# Mutating a nanobody against Spirochaetaceae Prp

The starting design is a 122-residue nanobody (VHH) modelled against the ribosomal processing cysteine protease Prp from Spirochaetaceae. All structures and binding outcomes here are predictions from modelled complexes, not measurements. Numbering is sequential along each chain rather than by an antibody scheme.

Target: MVRASIAAESDGCVRRVEIRGHAGMLQSGGDPVCAAVSVLAKAYALTLTEHPEHRVTGRIDRPGEFLLEIESIGDRGHAQAAGRVLLNGLESIQADQPDHAVIEIVNYTLGK

Starting design: QVQLVESGGGLVQAGGSLRLSCAASGRTDDIVYMGWFRQAPGKERDIVAAITKRGGTTYYADSVKGRFTISRDNAKNTVYLQMNSLKPEDTAVYYCNAKSLDLDTLLPYDSWGQGTQVTVSS

Modelled complex:
């Protein structure tokens, strides 16, 4: 079971992505859901990280847990587009494989 | 990790020019962009310019647009900052930066040079 928690602002800008239950982000051994989530997470992380106007951080708290945060959004249109692709991809995976993926979207409040 | 070596700073009169360079070594495949930040006394370190490793897309802070040009040589993993029409307010320590993404862990990280002083006298 892959679990994704997405915190977004009211305008659709994603501020935090947490993915759990994946056995290493890049080490999917033939599980289609893990492979799809891994590629999507990598593409999202790359897209955000390569844009110098955003301040992006990440950490791994323990094996199978990944956290990415956008601490400062420098280009809101870019962040909205990247976030929309991420959410559409994750929601499509959940729709196709509801027993293997759970996606939770919450409101992001600065300072929380 | 990524190691960065800067050169090219110094003292110059207002209206003058300087060219900074920064060479990267180590895990250079992780680099997604390179650029320059600067820190004036009593201020925070602020972005000046950046250029992406793929595509060569550039970013400039508003205060330097039209005066500074960032460029790179992919074969040498080196970026250059051409600083023209320098003003006293450009006086700062300039740091080379590489923003990287570890493609095994998906963790972004920064690497920094030692800094080079740029002083613009009036």
């Amino acid at each position: 079971m892959v679990r994704a928690s997405i915190a977004a602002e009211s305008d659709g800008c994603v501020r935090r992505v947490e993915i759990r239950g994946h056995a290493g982000m890049l080490q999917s051994g033939g599980d289609p859901v893990c492979a799809a989530v891994s590629v999507l997470a990598k593409a999202y992380a790359l897209t955000l990280t390569e844009h110098p106007e955003h301040r992006v951080t990440g950490r791994i708290d323990r094996p199978g847990e990944f956290l990415l945060e956008i601490e400062s959004i420098g280009d809101r249109g870019h962040a909205q587009a990247a976030g929309r692709v991420l959410l559409n991809g994750l929601e499509s995976i959940q729709a196709d494989q509801p027993d293997h993926a759970v996606i939770e979207i919450v409101n992001y409040t600065l300072g929380k | 990790q990524v190691q960065l070596v800067e050169s090219g700073g110094g003292l110059v009169q207002a209206g003058g020019s300087l060219r900074l360079s920064c060479a990267a070594s180590g895990r250079t495949d992780d680099i997604v962009y390179m650029g320059w930040f600067r820190q004036a006394p009593g201020k925070e370190r602020d972005i000046v310019a950046a250029i992406t490793k793929r595509g060569g897309t550039t970013y400039y802070a508003d205060s330097v647009k039209g005066r500074f040009t960032i460029s790179r040589d992919n074969a040498k993993n080196t970026v250059y900052l051409q600083m023209n029409s320098l003003k006293p307010e450009d006086t700062a320590v300039y740091y080379c930066n590489a923003k990287s993404l570890d493609l095994d862990t998906l963790l972004p990280y920064d690497s920094w040079g030692q800094g080079t002083q740029v002083t613009v006298s009036s």

The binder's CDR3 lies across a target helix (K42, A45, L46, T49) and the neighboring strands (V56 to I60, F66, L68). CDR1 and CDR2 cover the helix end at E50 and the loop carrying P52 and E53. Each candidate mutates the baseline, the best design so far.

## 1. V32L and L101F

Together, V32L and L101F leave predicted binding essentially unchanged, and the baseline stands. Both larger side chains reach more of the target helix: L32 in CDR1 adds L46, and F101 in CDR3 adds T49. Binder L106, however, loses target A41 and F66, which may offset the gains.

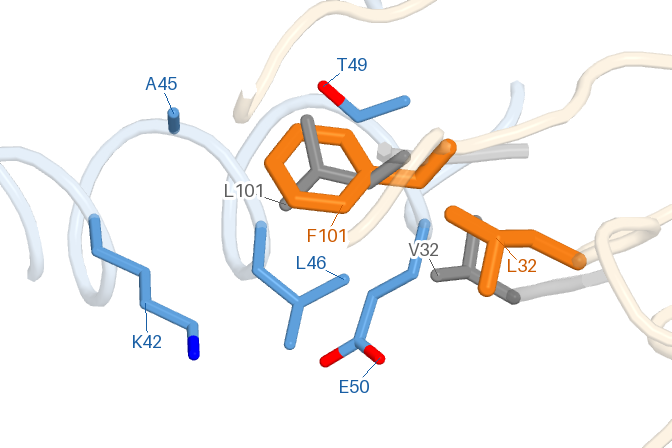
V32L and L101F near target K42, A45, L46, T49 and E50, with old side chains gray, new ones orange and target residues blue. Only one of the repeated predictions is pictured each time, with dashes for its possible hydrogen bonds; the text counts only contacts that most of the models share.

## 2. K99F

K99F makes the modelled interaction much weaker and is discarded. The CDR3 lysine rests against target T49, whereas the phenylalanine variant cannot be placed reliably. A rigid ring may not fit where a flexible, charged chain does.

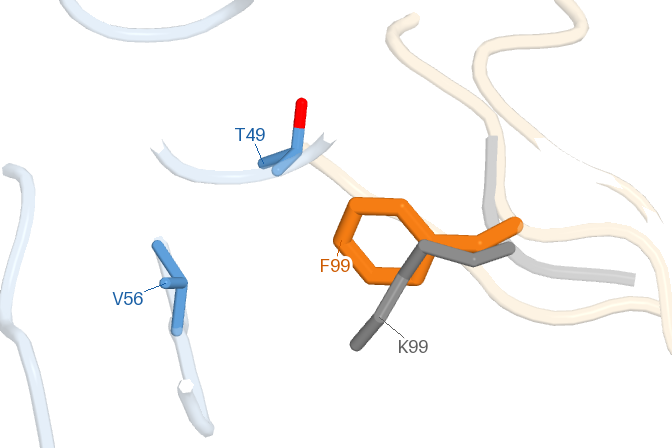
K99F near target T49 and V56.

## 3. Y33L

Y33L outperforms the baseline in silico and replaces it. Leucine keeps this CDR1 position against target E50 and P52, while binder Y59 gains P52 and K99 eases away from T49. The smaller side chain may let its neighbors settle around the proline.

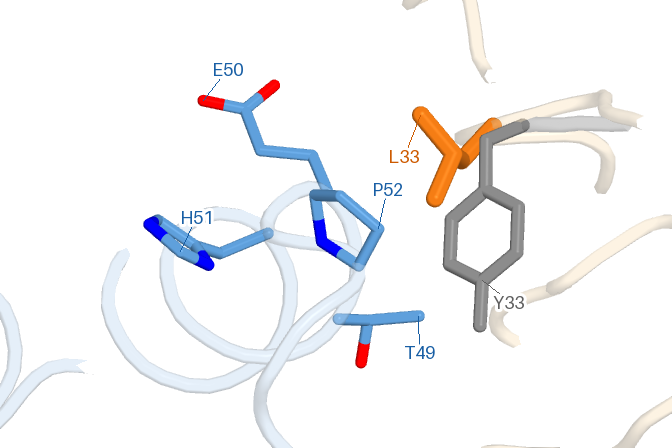
Y33L near target T49, E50, H51 and P52.

## 4. K99F

On the new baseline, K99F is expected to reduce affinity sharply and is rejected. The lysine now only grazes target T49 and P52, yet replacing it again leaves no dependable pose. Its direct contacts do not explain so large a loss.

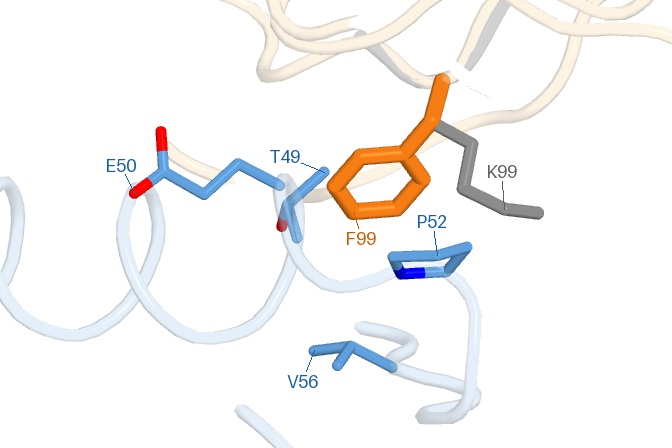
K99F near target T49, E50, P52 and V56, with the variant laid onto the earlier pose.

## 5. K99Y

Predicted binding is far weaker with K99Y, so lysine stays. Tyrosine adds a hydroxyl to the ring, but the placement remains uncertain. The problem may be aromatic bulk or the missing charge, perhaps through an effect on CDR3 shape.

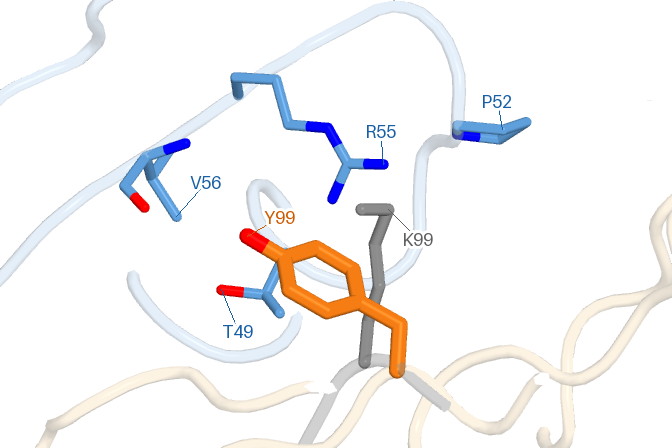
K99Y near target T49, P52, R55 and V56.

## 6. L107E and P108Q

With L107E and P108Q in CDR3, the modelled interaction gets much stronger, and this candidate becomes the baseline. The pose shifts. L107 lay on target G58, R59 and I60, but E107 has no lasting contact. Q108 trades proline's packing on the strands for contact with target T49 and a hydrogen bond to the V56 backbone.

Binder K99 also bonds to the T49 backbone, and binder R54 reaches target L46. Removing proline may free the loop to reseat, though neither mutation can be credited alone.

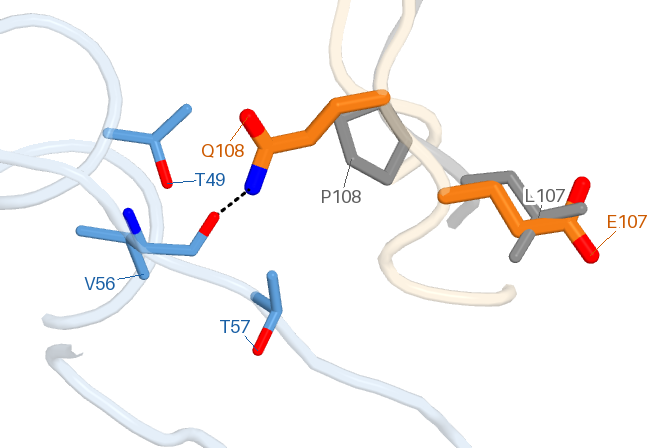
L107E and P108Q near target T49, V56 and T57, with the old binder laid onto the new pose.

## 7. K99Y and D104T

The pairing of K99Y with D104T is computed to be highly unfavorable and is dropped. It removes the lysine that bonds to the target T49 backbone and a CDR3 aspartate lying near target K42 and I60. No reliable pose emerges. K99Y was already harmful alone, so little can be inferred about D104T.

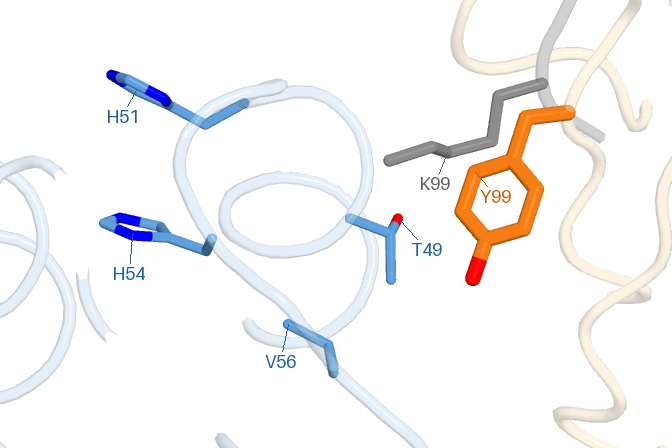
K99Y near target T49, H51, H54 and V56.

## 8. V32H and Y59L

This candidate, carrying V32H and Y59L, underperforms badly in silico and is not kept. H32 touches target L46 instead of E50, while L59 in CDR2 retains H51 and P52. Binder K99 loses its hydrogen bond, and R54 and L106 each lose a contact. The effect spreads across the interface and cannot be assigned to either mutation.

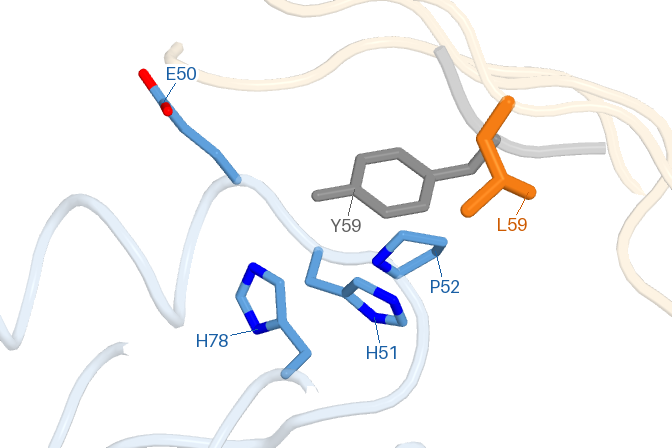
Y59L near target E50, H51, P52 and H78.

## 9. V32I and L33Y

V32I with L33Y is expected to enhance affinity, and both enter the baseline. Valine reached only target E50, whereas isoleucine spans L46, T49 and E50, plausibly a better nonpolar fit to the helix. The restored Y33 keeps E50 and P52, and binder A50 regains P52. The gain comes despite the loss of K99's hydrogen bond. Since leucine did better at 33 earlier, the preference there may depend on the pose or the neighboring residue.

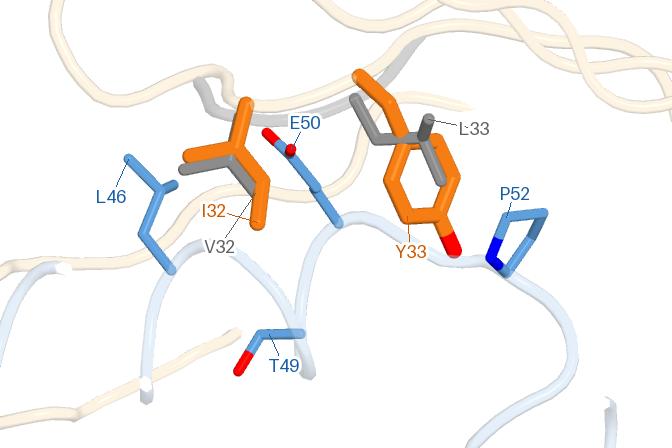
V32I and L33Y near target L46, T49, E50 and P52.

## 10. T105I and L106E

Introducing T105I and L106E makes predicted binding much weaker, and neither is retained. In the baseline, binder T105 forms a backbone-to-backbone hydrogen bond with target I60, and L106 covers G58, R59, I60 and F66. The variant finds no convincing placement. A charge on this largely nonpolar patch is a likely cause, although T105I may contribute.

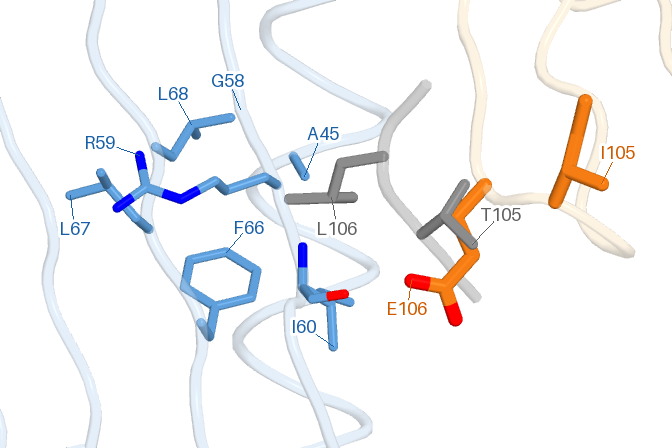
T105I and L106E near target A45, G58, R59, I60, F66, L67 and L68, with the variant laid onto the earlier pose.

## 11. I32V and Y109S

I32V and Y109S perform about as well as the baseline in silico, so it is unchanged. Valine gives up target L46 and T49, but binder K99 and Q108 move onto T49, possibly compensating. Neither residue at CDR3 position 109 holds a contact. Isoleucine's extra reach thus appears dispensable in this setting.

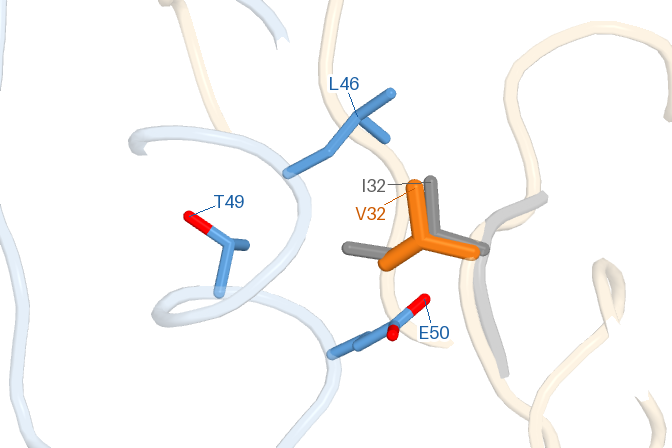
I32V near target L46, T49 and E50.

## 12. Y33K and A50R

The modelled interaction gets far weaker with Y33K and A50R, which are set aside. K33 bonds to the target T49 backbone but leaves P52. R50 in CDR2 only brushes that proline, and binder framework residue I47 loses it too. Two long, charged chains probably make a poor surround for a nonpolar ring.

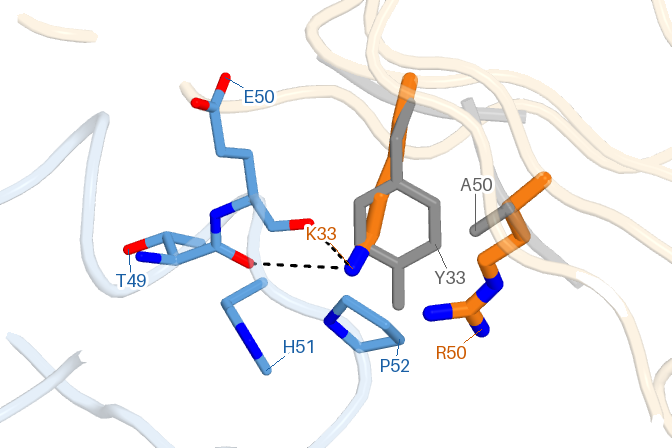
Y33K and A50R near target T49, E50, H51 and P52.

## 13. I32M and T52I

Combining I32M with T52I is computed to be strongly unfavorable, and the baseline holds. M32 keeps target L46 and E50 but loses T49. In CDR2, I52 still meets target E50, now without a hydroxyl to offer the acid. These modest changes do not clearly account for the large drop.

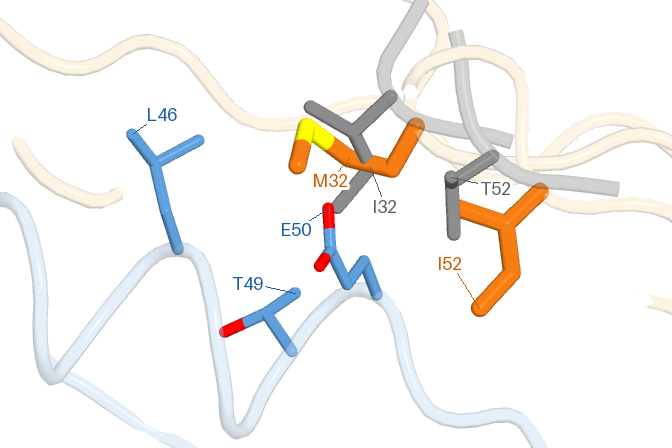
I32M and T52I near target L46, T49 and E50.

## 14. Y59K

Y59K is expected to reduce affinity greatly and is not adopted. Lysine forms a salt bridge with target E53 and keeps P52, but it loses H51, and binder A50 comes off P52. An exposed ion pair apparently does not replace a broad ring lying against this loop.

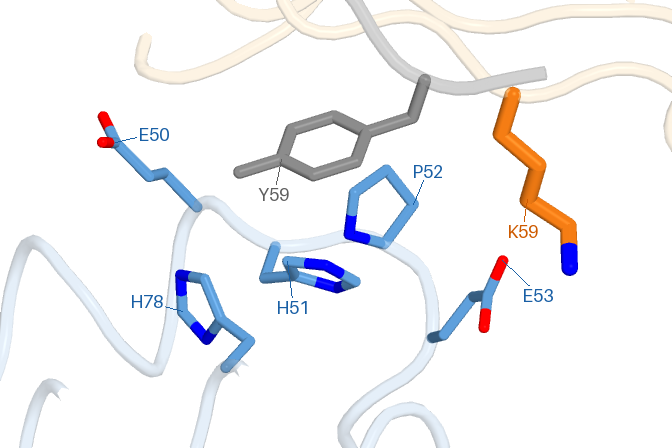
Y59K near target E50, H51, P52, E53 and H78.

## 15. L103Y and Q108K

With L103Y and Q108K, predicted binding is far weaker, so both are dropped. In the baseline, binder L103 lies against target K42 and Q108 bonds to the V56 backbone. The variant's position is unresolved, leaving open whether added bulk at 103 or charge at 108 is responsible.

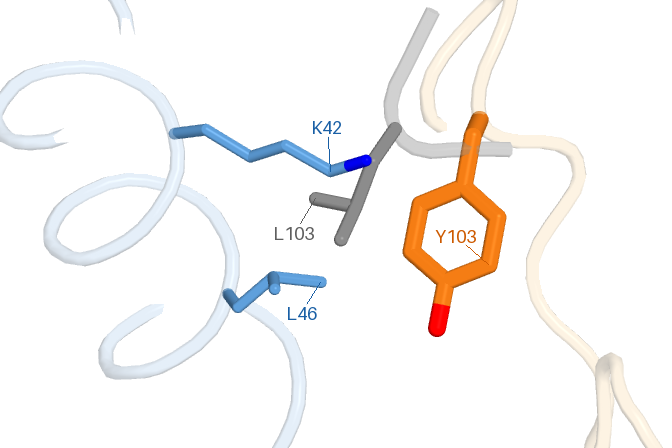
L103Y near target K42 and L46.

## 16. Y33K and L103A

Y33K with L103A underperforms by a wide margin in silico and is rejected. K33 bonds to the target E50 backbone, but both it and binder A50 lose P52. A103 makes only glancing contact with target K42 and I60. Thinner packing at two separate sites probably outweighs the new bond.

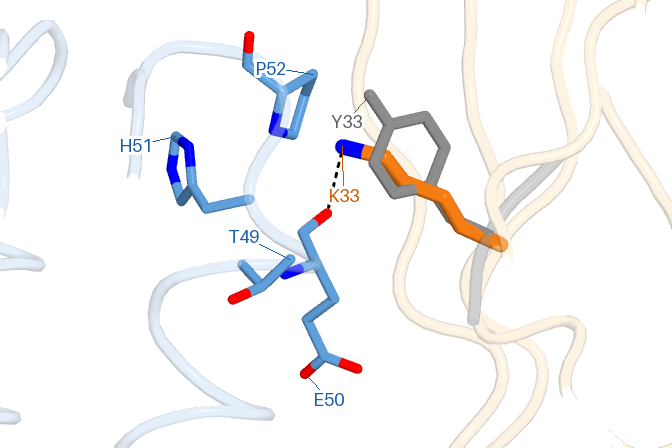
Y33K near target T49, E50, H51 and P52.

## 17. I32M and R54M

I32M and R54M make the modelled interaction much weaker and are not carried forward. M32 again misses target T49. In CDR2, M54 gives up arginine's contact with target L46 and scarcely reaches E50. Methionine at 32 is suspect, but it is never tested alone.

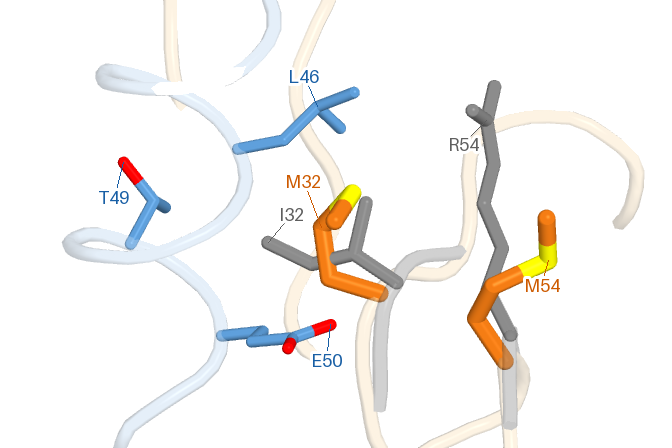
I32M and R54M near target L46, T49 and E50.

## 18. Y33R

Y33R has no clear effect on predicted affinity, and tyrosine stays. Arginine preserves packing on target E50 and P52 and adds a hydrogen bond to the H51 backbone. Positive charge is therefore tolerated here, perhaps because arginine, unlike lysine in the paired candidates, still covers the proline.

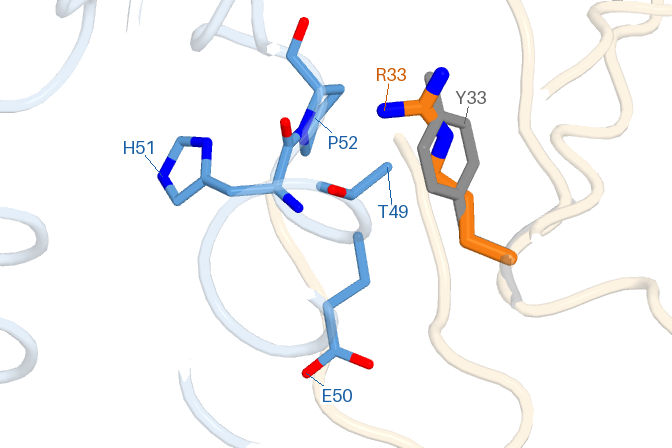
Y33R near target T49, E50, H51 and P52.

## What the predictions favor

The best design is candidate 9, which differs from the start by V32I, L107E and P108Q. Its predicted binding is much stronger than the start's, and its interface is modelled with confidence.

Final design: QVQLVESGGGLVQAGGSLRLSCAASGRTDDIIYMGWFRQAPGKERDIVAAITKRGGTTYYADSVKGRFTISRDNAKNTVYLQMNSLKPEDTAVYYCNAKSLDLDTLEQYDSWGQGTQVTVSS

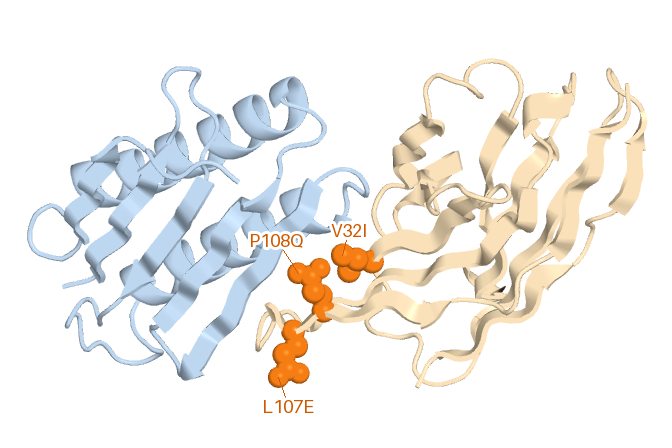
The final complex, with the target pale blue, the binder pale orange and side chains that differ from the start as orange spheres.

On the target strands, the predictions favor a nonpolar side chain, binder L106, over I60 and F66, flanked by hydrogen bonds to the target backbone from T105 and Q108. Position 107 accepts a glutamate that makes no steady contact.

On the helix, they favor aliphatic packing: binder I32 and L101 cover target L46 and T49, and R54 adds to L46. Valine also serves at 32. Target K42 meets binder L103 and forms a salt bridge with D104.

At the target loop, they favor enclosing P52 with binder I47, a small A50, an aromatic Y59 and a residue at 33 that reaches the proline, such as tyrosine, leucine or arginine, depending on context.

The clearest things to avoid are aromatic replacements for binder K99, despite its sparse contacts, and lysine at 59. Glutamate at 106, methionine at 32 and lysine at 33 also fare poorly, though only in paired mutations. In these models, a new hydrogen bond or salt bridge does not make up for lost packing around target P52.